Target: a colicin immunity protein from Pseudomonadota, numbered sequentially from the first residue shown: MLEEIKEKIIKNSFVDEIRTNMAFNEDAYMGLISSLGELSNILKGSDFVDKELALYLYTIPQMIRNAYVSFDGKENNPEIEFRLEDAWIELDALVIDCLS
Starting binder, a nanobody, numbered the same way: QVQLVESGGALVQPGGSLRLSCAASGFTLSDYSPRWYRQAPGKEREWVAGMFGLTSRTSYEDSVKGRFTISRDDARNTVYLQMNSLKPEDTAVYYCNVYHGDHYWGQGTQVTVSS

This is the structural model for those sequences.
């Protein structure tokens, strides 16, 4: 159901954990990816998405890009930097799929 | 389907050089961020080097900086690891890795640095 999937996306902690702790929670990430994939399927053939969901879809890849850019060239944990780029590329593509 | 195949591992003397290759199929490598990892006997797999897909910037683990160089040939859809000034502690199975919806790994290629 659309409302169930929307709730999963809004309550998913992945973006918040990146922004507050710079922690890449792989379980939260996989949950977000799965929910976005389900959303894309539910929205297939629809011309409408509610504004709250549209705001989240816009915000998710943007926040990950901002986190990546804020640490670009600043060492410490290269593995997180690579994972942030992985996530940015994938989330951007999935959001486009949801809105296409 | 996504596949990664490493090659170029060999037995070399300390101070020697090797070039490892990772040929990618099923996707366009230049759109993603390939990484090299290695695993020595009895140790955890560790990150060695990587190339960011969006910027082509390279990054290296401290112990290999100045000795190893990651590069990419887009026409061959292949990433390389040039290893110079090899030391016994570089002995390991080397893996390439890319994230494309999931983590993909090659089968590994053995590098042995020994007198």
């Amino acid at each position: 159901m659309l409302e169930e999937i929307k709730e999963k996306i809004i309550k998913n902690s992945f973006v918040d954990e990146i922004r507050t702790n710079m922690a890449f929670n792989e379980d939260a990430y996989m949950g977000l990816i799965s929910s976005l994939g389900e959303l894309s399927n539910i929205l297939k053939g629809s011309d409408f998405v509610d504004k709250e969901l549209a705001l989240y879809l816009y915000t998710i890849p943007q926040m990950i890009r901002n986190a990546y850019v804020s640490f670009d060239g600043k060492e410490n944990n290269p593995e997180i930097e690579f994972r942030l780029e992985d996530a940015w590329i994938e989330l951007d593509a999935l959001v486009i799929d949801c809105l296409s | 389907q996504v596949q990664l195949v490493e090659s170029g591992g060999a037995l070399v003397q300390p101070g020697g050089s090797l070039r490892l290759s990772c040929a990618a199929s099923g996707f366009t490598l230049s759109d993603y961020s390939p990484r090299w990892y290695r695993q020595a006997p009895g140790k955890e797999r560790e990150w060695v080097a990587g190339m960011f897909g969006l910027t082509s910037r390279t990054s290296y683990e401290d112990s290999v900086k100045g000795r190893f160089t990651i590069s990419r040939d887009d026409a061959r859809n292949t990433v390389y690891l040039q290893m110079n000034s090899l030391k016994p502690e570089d002995t390991a199975v080397y893996y390439c890795n890319v994230y494309h919806g999931d983590h993909y790994w090659g089968q590994g290629t053995q590098v042995t640095v020994s007198s």

Every structure and every binding outcome below was computed from predicted interfaces; none has been measured.

## Candidate 1: F52→L

The F52→L variant looked, by prediction, like a far worse binder than the incumbent, meaning the best design so far, which here was the starting one. The incumbent stayed. F52 sits in CDR2, where its ring lay against the target's Y68, E81, F82 and E85. With leucine there, the model settled on no reliable placement, so no new contacts could be read. Leucine is smaller but still hydrophobic, and the contacts alone don't explain so large a drop.

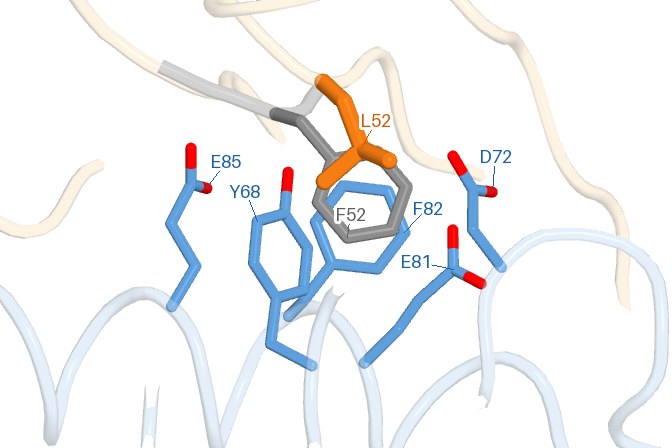
F52→L, with the old side chain in gray, the new one in orange and the target's Y68, E81, F82 and E85 among the residues in blue. Only one of the repeated predictions is pictured each time, with dashes for its possible hydrogen bonds; the text goes by what most predictions agree on, which may be fewer bonds.

## Candidate 2: H103→F

H103→F was predicted to leave a stronger binder, and it became the incumbent. Position 103 is in CDR3, and both the old histidine and the new phenylalanine rested on the target's R83. The contact list therefore barely changed. One likely reason for the gain is that histidine can carry a positive charge, which is unwelcome beside an arginine, while phenylalanine offers a purely hydrophobic ring.

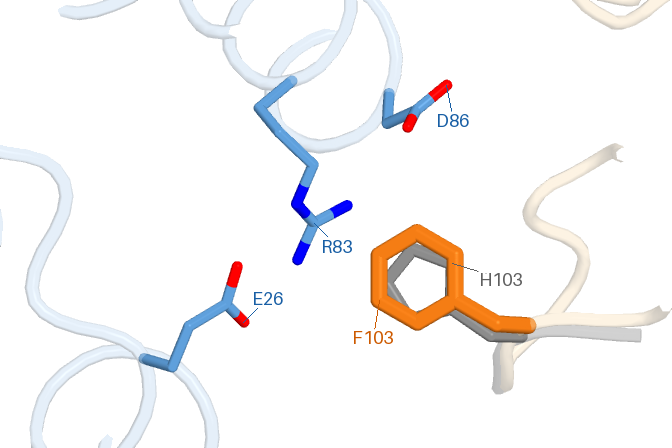
H103→F, with the target's E26, R83 and D86.

## Candidate 3: M51→F and R57→H

The M51→F, R57→H change seemed to hurt badly, according to the prediction, and the incumbent was kept. Both positions are in CDR2. M51 only grazed the target's F82, while R57 formed a salt bridge with the target's E81. The altered binder had no dependable modelled pose. Histidine is a weaker partner for an acid than arginine, which may have contributed, but the two edits were not separated.

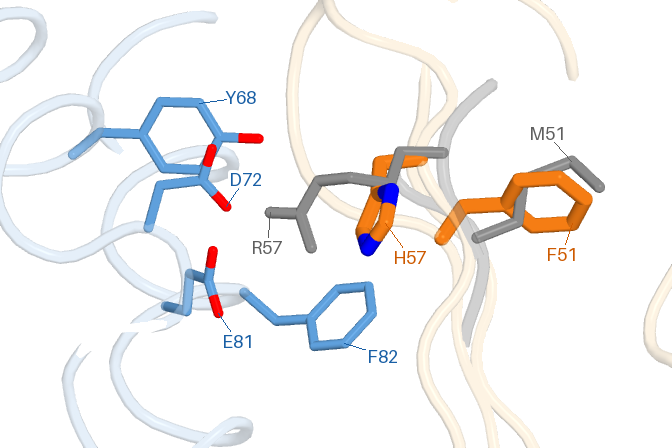
M51→F and R57→H, laid onto the earlier design's pose, with the target's Y68, D72, E81 and F82.

## Candidate 4: Y32→M and Y99→R

The Y32→M, Y99→R variant looked, in the prediction, like a far worse binder than the incumbent, which was retained. Y32, in CDR1, had only slight contact with the target's I89. Y99, in CDR3, did much more: it lay against R83, D86 and E90 of the target and hydrogen-bonded to E90. No trustworthy pose emerged for the double edit. Losing the aromatic ring at 99 is a plausible cause, though arginine might have been expected to suit the two acids.

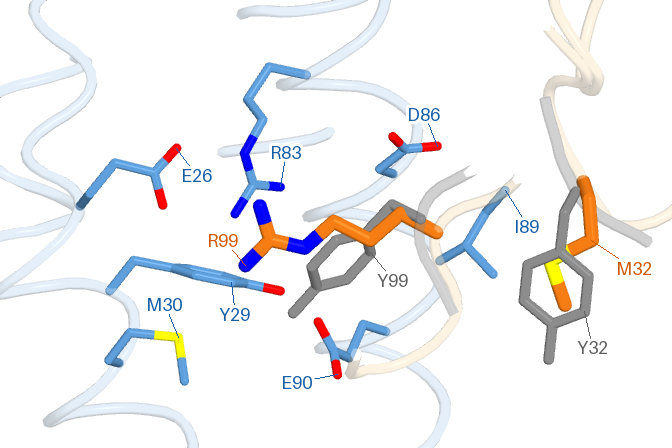
Y32→M and Y99→R, with the target's R83, D86, I89 and E90 among the residues drawn.

## Candidate 5: G53→A and L54→T

G53→A with L54→T was predicted to leave a stronger binder, and both edits were carried forward. These CDR2 neighbors each made a backbone hydrogen bond to the target's E85, and both bonds survived. L54 had also packed against E85, W88 and I89. T54 gave up I89 but added a side-chain hydrogen bond to E85. That extra polar contact with an acid may explain the gain, although the alanine could have helped too.

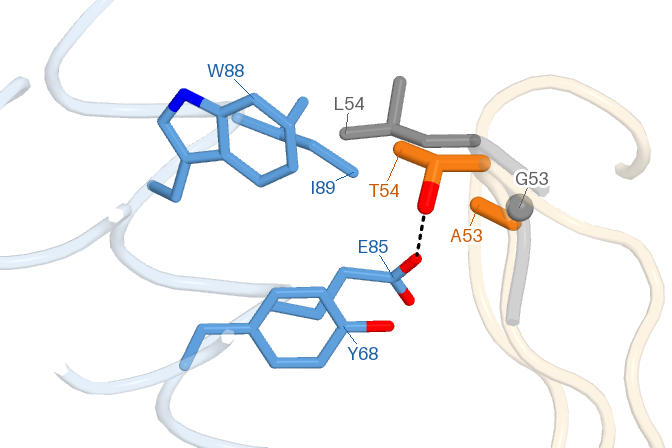
G53→A and L54→T, with the target's Y68, E85, W88 and I89.

## Candidate 6: R35→G, Y99→I and F103→Y

The R35→G, Y99→I, F103→Y change seemed to hurt severely, as modelled, so the incumbent stood. R35, in CDR1, packed on the target's F82 and formed a salt bridge with its D86. In CDR3, Y99 touched R83, D86 and E90, and F103 covered R83. The model could not place the new binder with confidence. Glycine has no side chain to replace arginine's charge, a likely part of the loss, but three edits came at once.

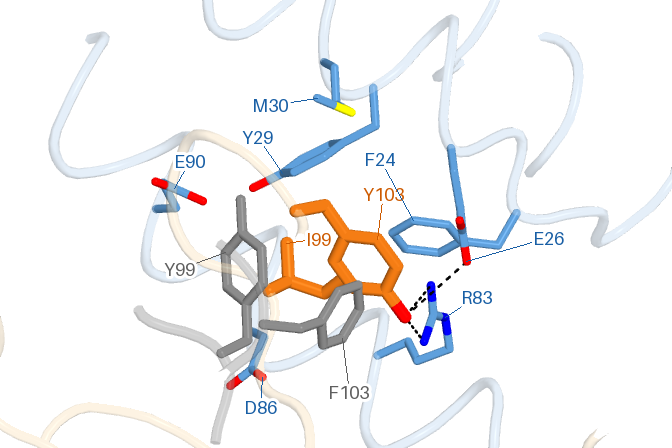
Y99→I and F103→Y, with the target's R83, D86 and E90 among the residues drawn.

## Candidate 7: F52→D and A53→S

The F52→D, A53→S variant looked, by prediction, like a worse binder than the incumbent, which remained in place. D52 gained a hydrogen bond to the target's Y68 and still touched F82, but it sat close to two acids, E81 and E85. S53 kept the backbone hydrogen bond to E85 and added one from its side chain. Elsewhere, S33 lost its packing on F82. Repulsion between D52 and the target's acids probably outweighed the new hydrogen bonds.

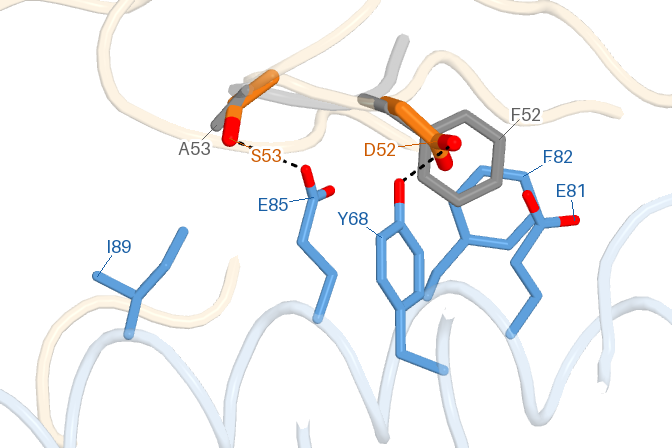
F52→D and A53→S, with the target's Y68, E81, F82 and E85 among the residues drawn.

## Candidate 8: T54→R and Y99→Q

T54→R with Y99→Q was predicted to leave a far weaker binder, and the incumbent held. R54 kept its backbone hydrogen bond to the target's E85 and its packing on E85 and W88, but the side-chain hydrogen bond was gone. Q99 bonded to R83 and touched D86, while losing E90 altogether. Framework residue Y37 also lost its hydrogen bond to E79. Glutamine's lack of an aromatic ring may be part of the cause, but the pair can't be untangled.

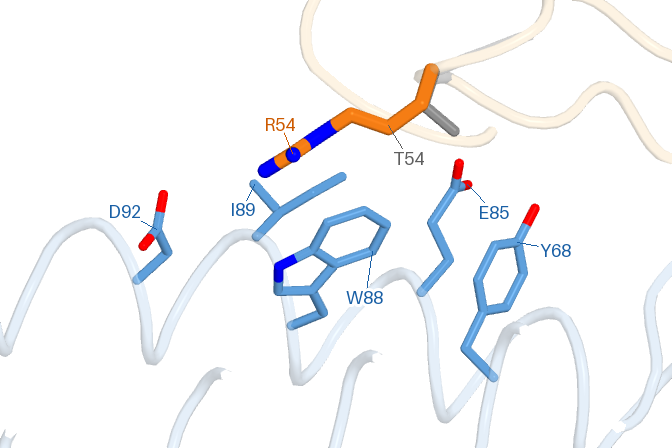
T54→R, with the target's Y68, E85, W88 and I89 among the residues drawn.

## Candidate 9: D31→E, R35→E and T54→V

The D31→E, R35→E, T54→V change seemed to hurt greatly in the prediction, and nothing was carried forward. D31, in CDR1, made only marginal contact with the target's I89. R35 held D86 through a salt bridge, and T54 hydrogen-bonded to E85. No firm pose was obtained. Reversing the charge at 35 would swap attraction to D86 for repulsion, a likely contributor among the three edits.

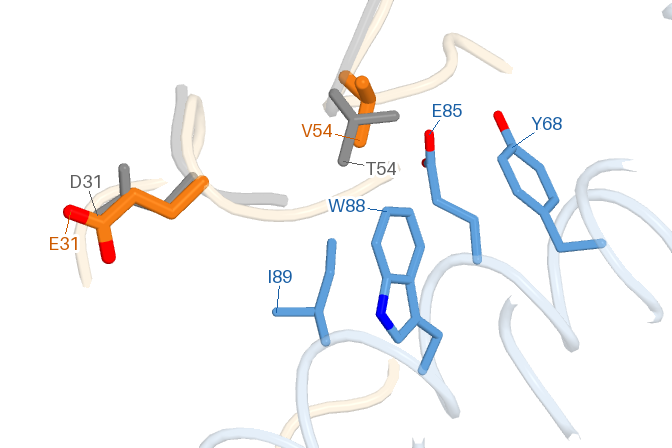
D31→E and T54→V, with the target's Y68, E85, W88 and I89.

## Candidate 10: D31→N, S33→P and F52→L

The D31→N, S33→P, F52→L variant looked, by prediction, like a better binder than the incumbent, and it took that place. N31 still only skimmed the target's I89. P33 lost serine's hydrogen bond to E85 but packed on both F82 and E85. L52 kept all four of phenylalanine's contacts: Y68, E81, F82 and E85. Nearby, Y32 now packed on I89 and S59 hydrogen-bonded to E81, while R57 lost its salt bridge to D72. The same F52→L edit had fared badly alone in the starting design, so its effect appears to depend on its surroundings. Which edit brought the gain is unknown.

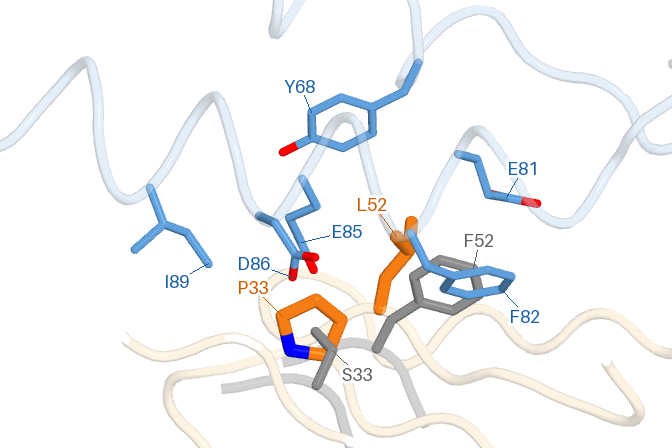
S33→P and F52→L, with the target's Y68, E81, F82 and E85 among the residues drawn.

## Candidate 11: S59→I

S59→I was predicted to leave a far weaker binder, so the incumbent was unchanged. S59, in CDR2, packed on the target's F82 and hydrogen-bonded to its E81. With isoleucine, the modelled complex lost any clear pose. Isoleucine is bulkier and its side chain can't hydrogen-bond, which probably matters beside an acid. This edit was tested alone, so the predicted loss belongs to it.

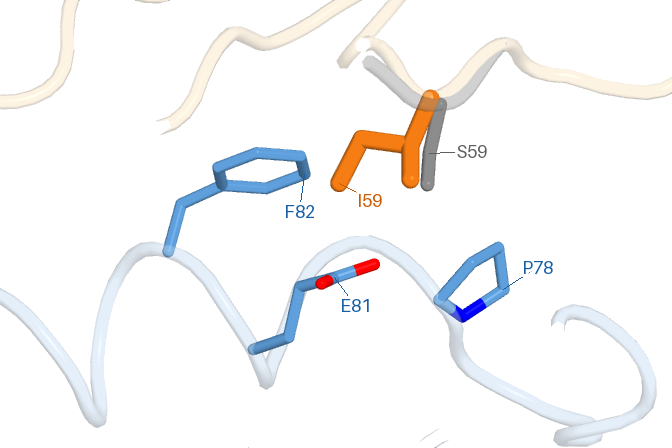
S59→I, laid onto the earlier design's pose, with the target's P78, E81 and F82.

## Candidate 12: G50→Y and R57→P

The G50→Y, R57→P change seemed to hurt strongly, by computation, and the incumbent was kept. G50, in CDR2, came only marginally near the target's F82. R57 packed on E81 and held it in a salt bridge. The edited binder could not be placed reliably. Proline carries no charge to pair with E81, a reasonable partial explanation, though the large tyrosine at 50 may also have interfered.

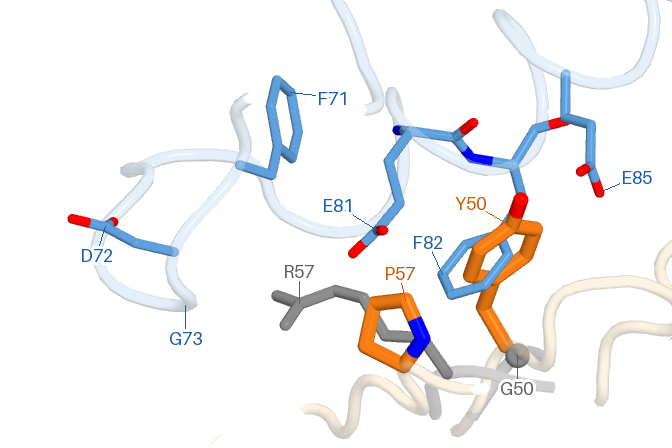
G50→Y and R57→P, laid onto the earlier design's pose, with the target's D72, E81 and F82 among the residues drawn.

## Candidate 13: L52→R and S59→F

The L52→R, S59→F variant looked, in the model, like a worse binder than the incumbent, which stayed. R52 formed a salt bridge with the target's E81 and kept F82 and E85, but left Y68. F59 exchanged serine's hydrogen bond to E81 for packing on E75, while still touching F82. R57 lost its own salt bridge with E81. The new arginine may simply have replaced one charge pairing with another, at the cost of hydrophobic contact.

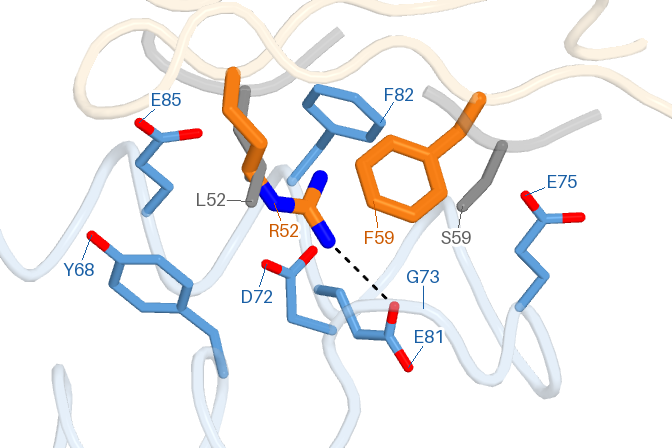
L52→R and S59→F, with the target's Y68, E75, E81 and F82 among the residues drawn.

## Candidate 14: R35→N, M51→K and L52→V

R35→N, M51→K and L52→V together were predicted to leave a far weaker binder, and the incumbent survived. R35 had its salt bridge with the target's D86, M51 sat at the edge of F82, and L52 covered Y68, E81, F82 and E85. No convincing pose came out. Asparagine is polar but uncharged, so losing the pairing with D86 is a likely factor, not an isolated one.

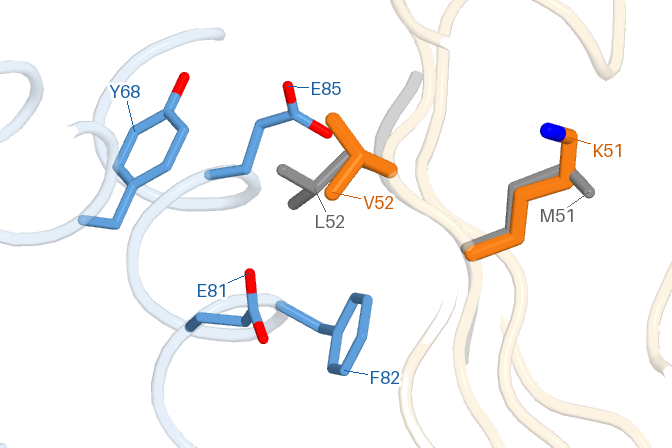
M51→K and L52→V, laid onto the earlier design's pose, with the target's Y68, E81, F82 and E85.

## Candidate 15: Y99→D

The Y99→D change seemed to hurt badly, as predicted, and the incumbent remained. Y99 had packed on the target's R83, D86 and E90 and hydrogen-bonded to E90. The aspartate version gave no pose worth reading. It replaces a broad aromatic ring with a small acid facing two other acids, which probably explains the loss. Here the edit stood alone.

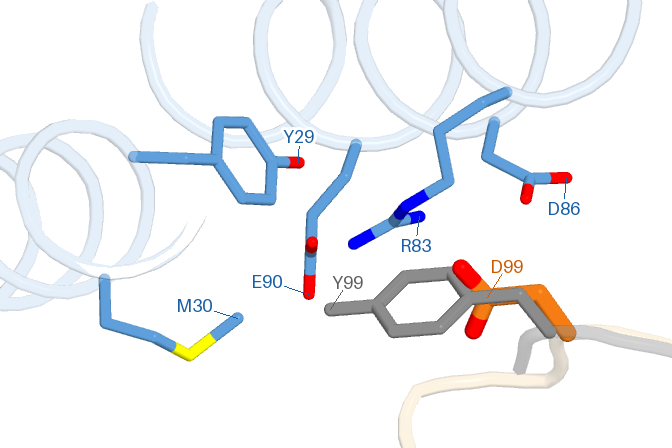
Y99→D, laid onto the earlier design's pose, with the target's R83, D86 and E90 among the residues drawn.

## Candidate 16: N31→D, P33→G and T54→I

The N31→D, P33→G, T54→I variant looked, by prediction, like a far worse binder than the incumbent, which was kept. D31 still just brushed the target's I89. G33 lost proline's packing on F82, and I54 traded its side-chain hydrogen bond to E85 for packing on E85, W88 and I89. Y32 also lost I89, S59 its hydrogen bond to E81, and Y99 its contact with R83. Glycine's missing side chain may account for some of this, but the edits were not separated.

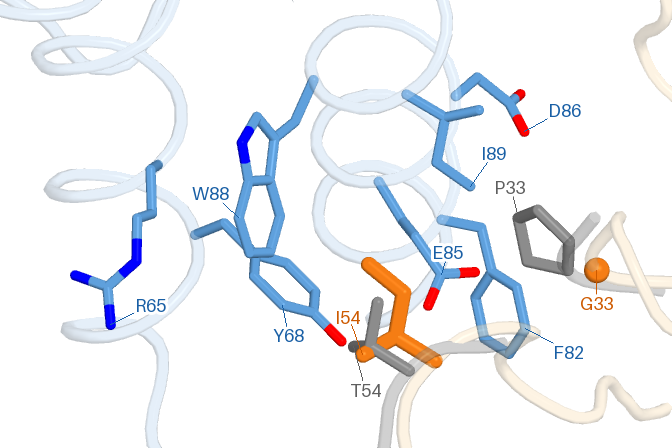
P33→G and T54→I, with the target's F82, E85, W88 and I89 among the residues drawn.

## Candidate 17: R35→T and G50→L

R35→T with G50→L was predicted to leave a far weaker binder, and the incumbent was not replaced. R35 had packed on the target's F82 and paired with D86; G50 lay at the fringe of F82. The prediction offered no secure pose. Threonine can't supply arginine's positive charge, a probable contributor, while leucine's added bulk at 50 remains a second possibility.

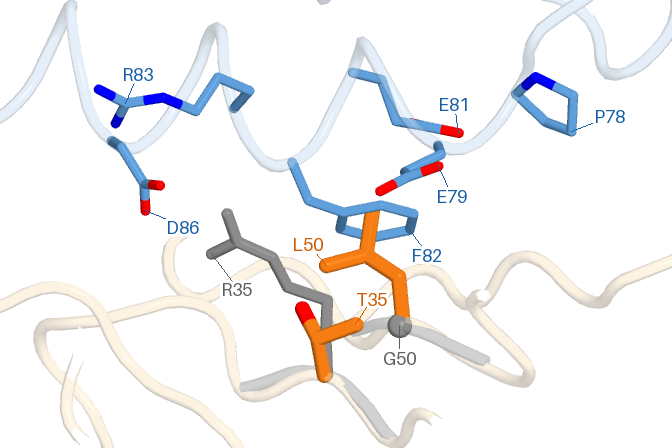
R35→T and G50→L, laid onto the earlier design's pose, with the target's F82 and D86 among the residues drawn.

## The overall best

The best design was candidate 10, carrying D31→N, S33→P, F52→L, G53→A, L54→T and H103→F. It was predicted to be a far better binder than the starting design.

Final binder: QVQLVESGGALVQPGGSLRLSCAASGFTLSNYPPRWYRQAPGKEREWVAGMLATTSRTSYEDSVKGRFTISRDDARNTVYLQMNSLKPEDTAVYYCNVYHGDFYWGQGTQVTVSS

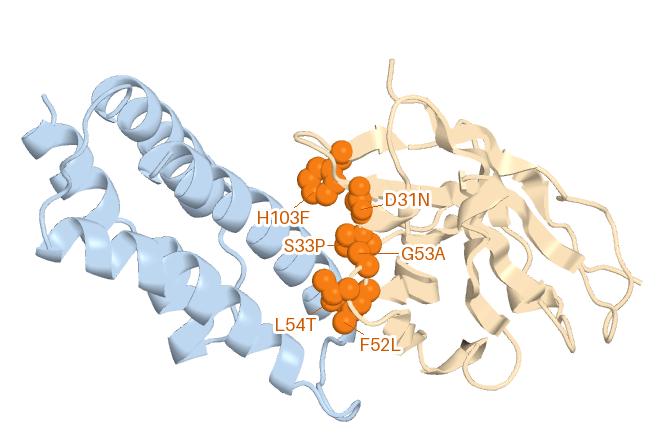
The whole final complex, with the target in pale blue, the binder in pale orange and the side chains that differ from the start as orange spheres.

## What this target wants from a binder

The target presents acids (E79, E81, E85, D86 and E90) around F82, with R83 nearby. The predictions favor a binder that matches this mix of charge and hydrophobic surface.

Y99 is the clearest requirement: aspartate alone was predicted to be far worse, and arginine, isoleucine and glutamine also failed in combinations. Keep the tyrosine. At 59, keep a small polar serine; isoleucine alone fared far worse. At 103, phenylalanine against R83 was favored over histidine.

R35 and R57 supply positive charge to D86 and E81. Every candidate that replaced either one did far worse, though always alongside other edits. G50 is probably best left small, with the same caution.

At 52, a hydrophobic side chain that reaches Y68 and F82 seems suitable, but leucine's success depended on context, and aspartate and arginine came out worse in paired edits. At 54, threonine's hydrogen bond to E85 looks useful, and at 33, proline's packing on F82 does too, though neither was tested alone.

Above all, the predictions advise against adding negative charge near the acids, removing the arginines that pair with them, or giving up the ring at 99.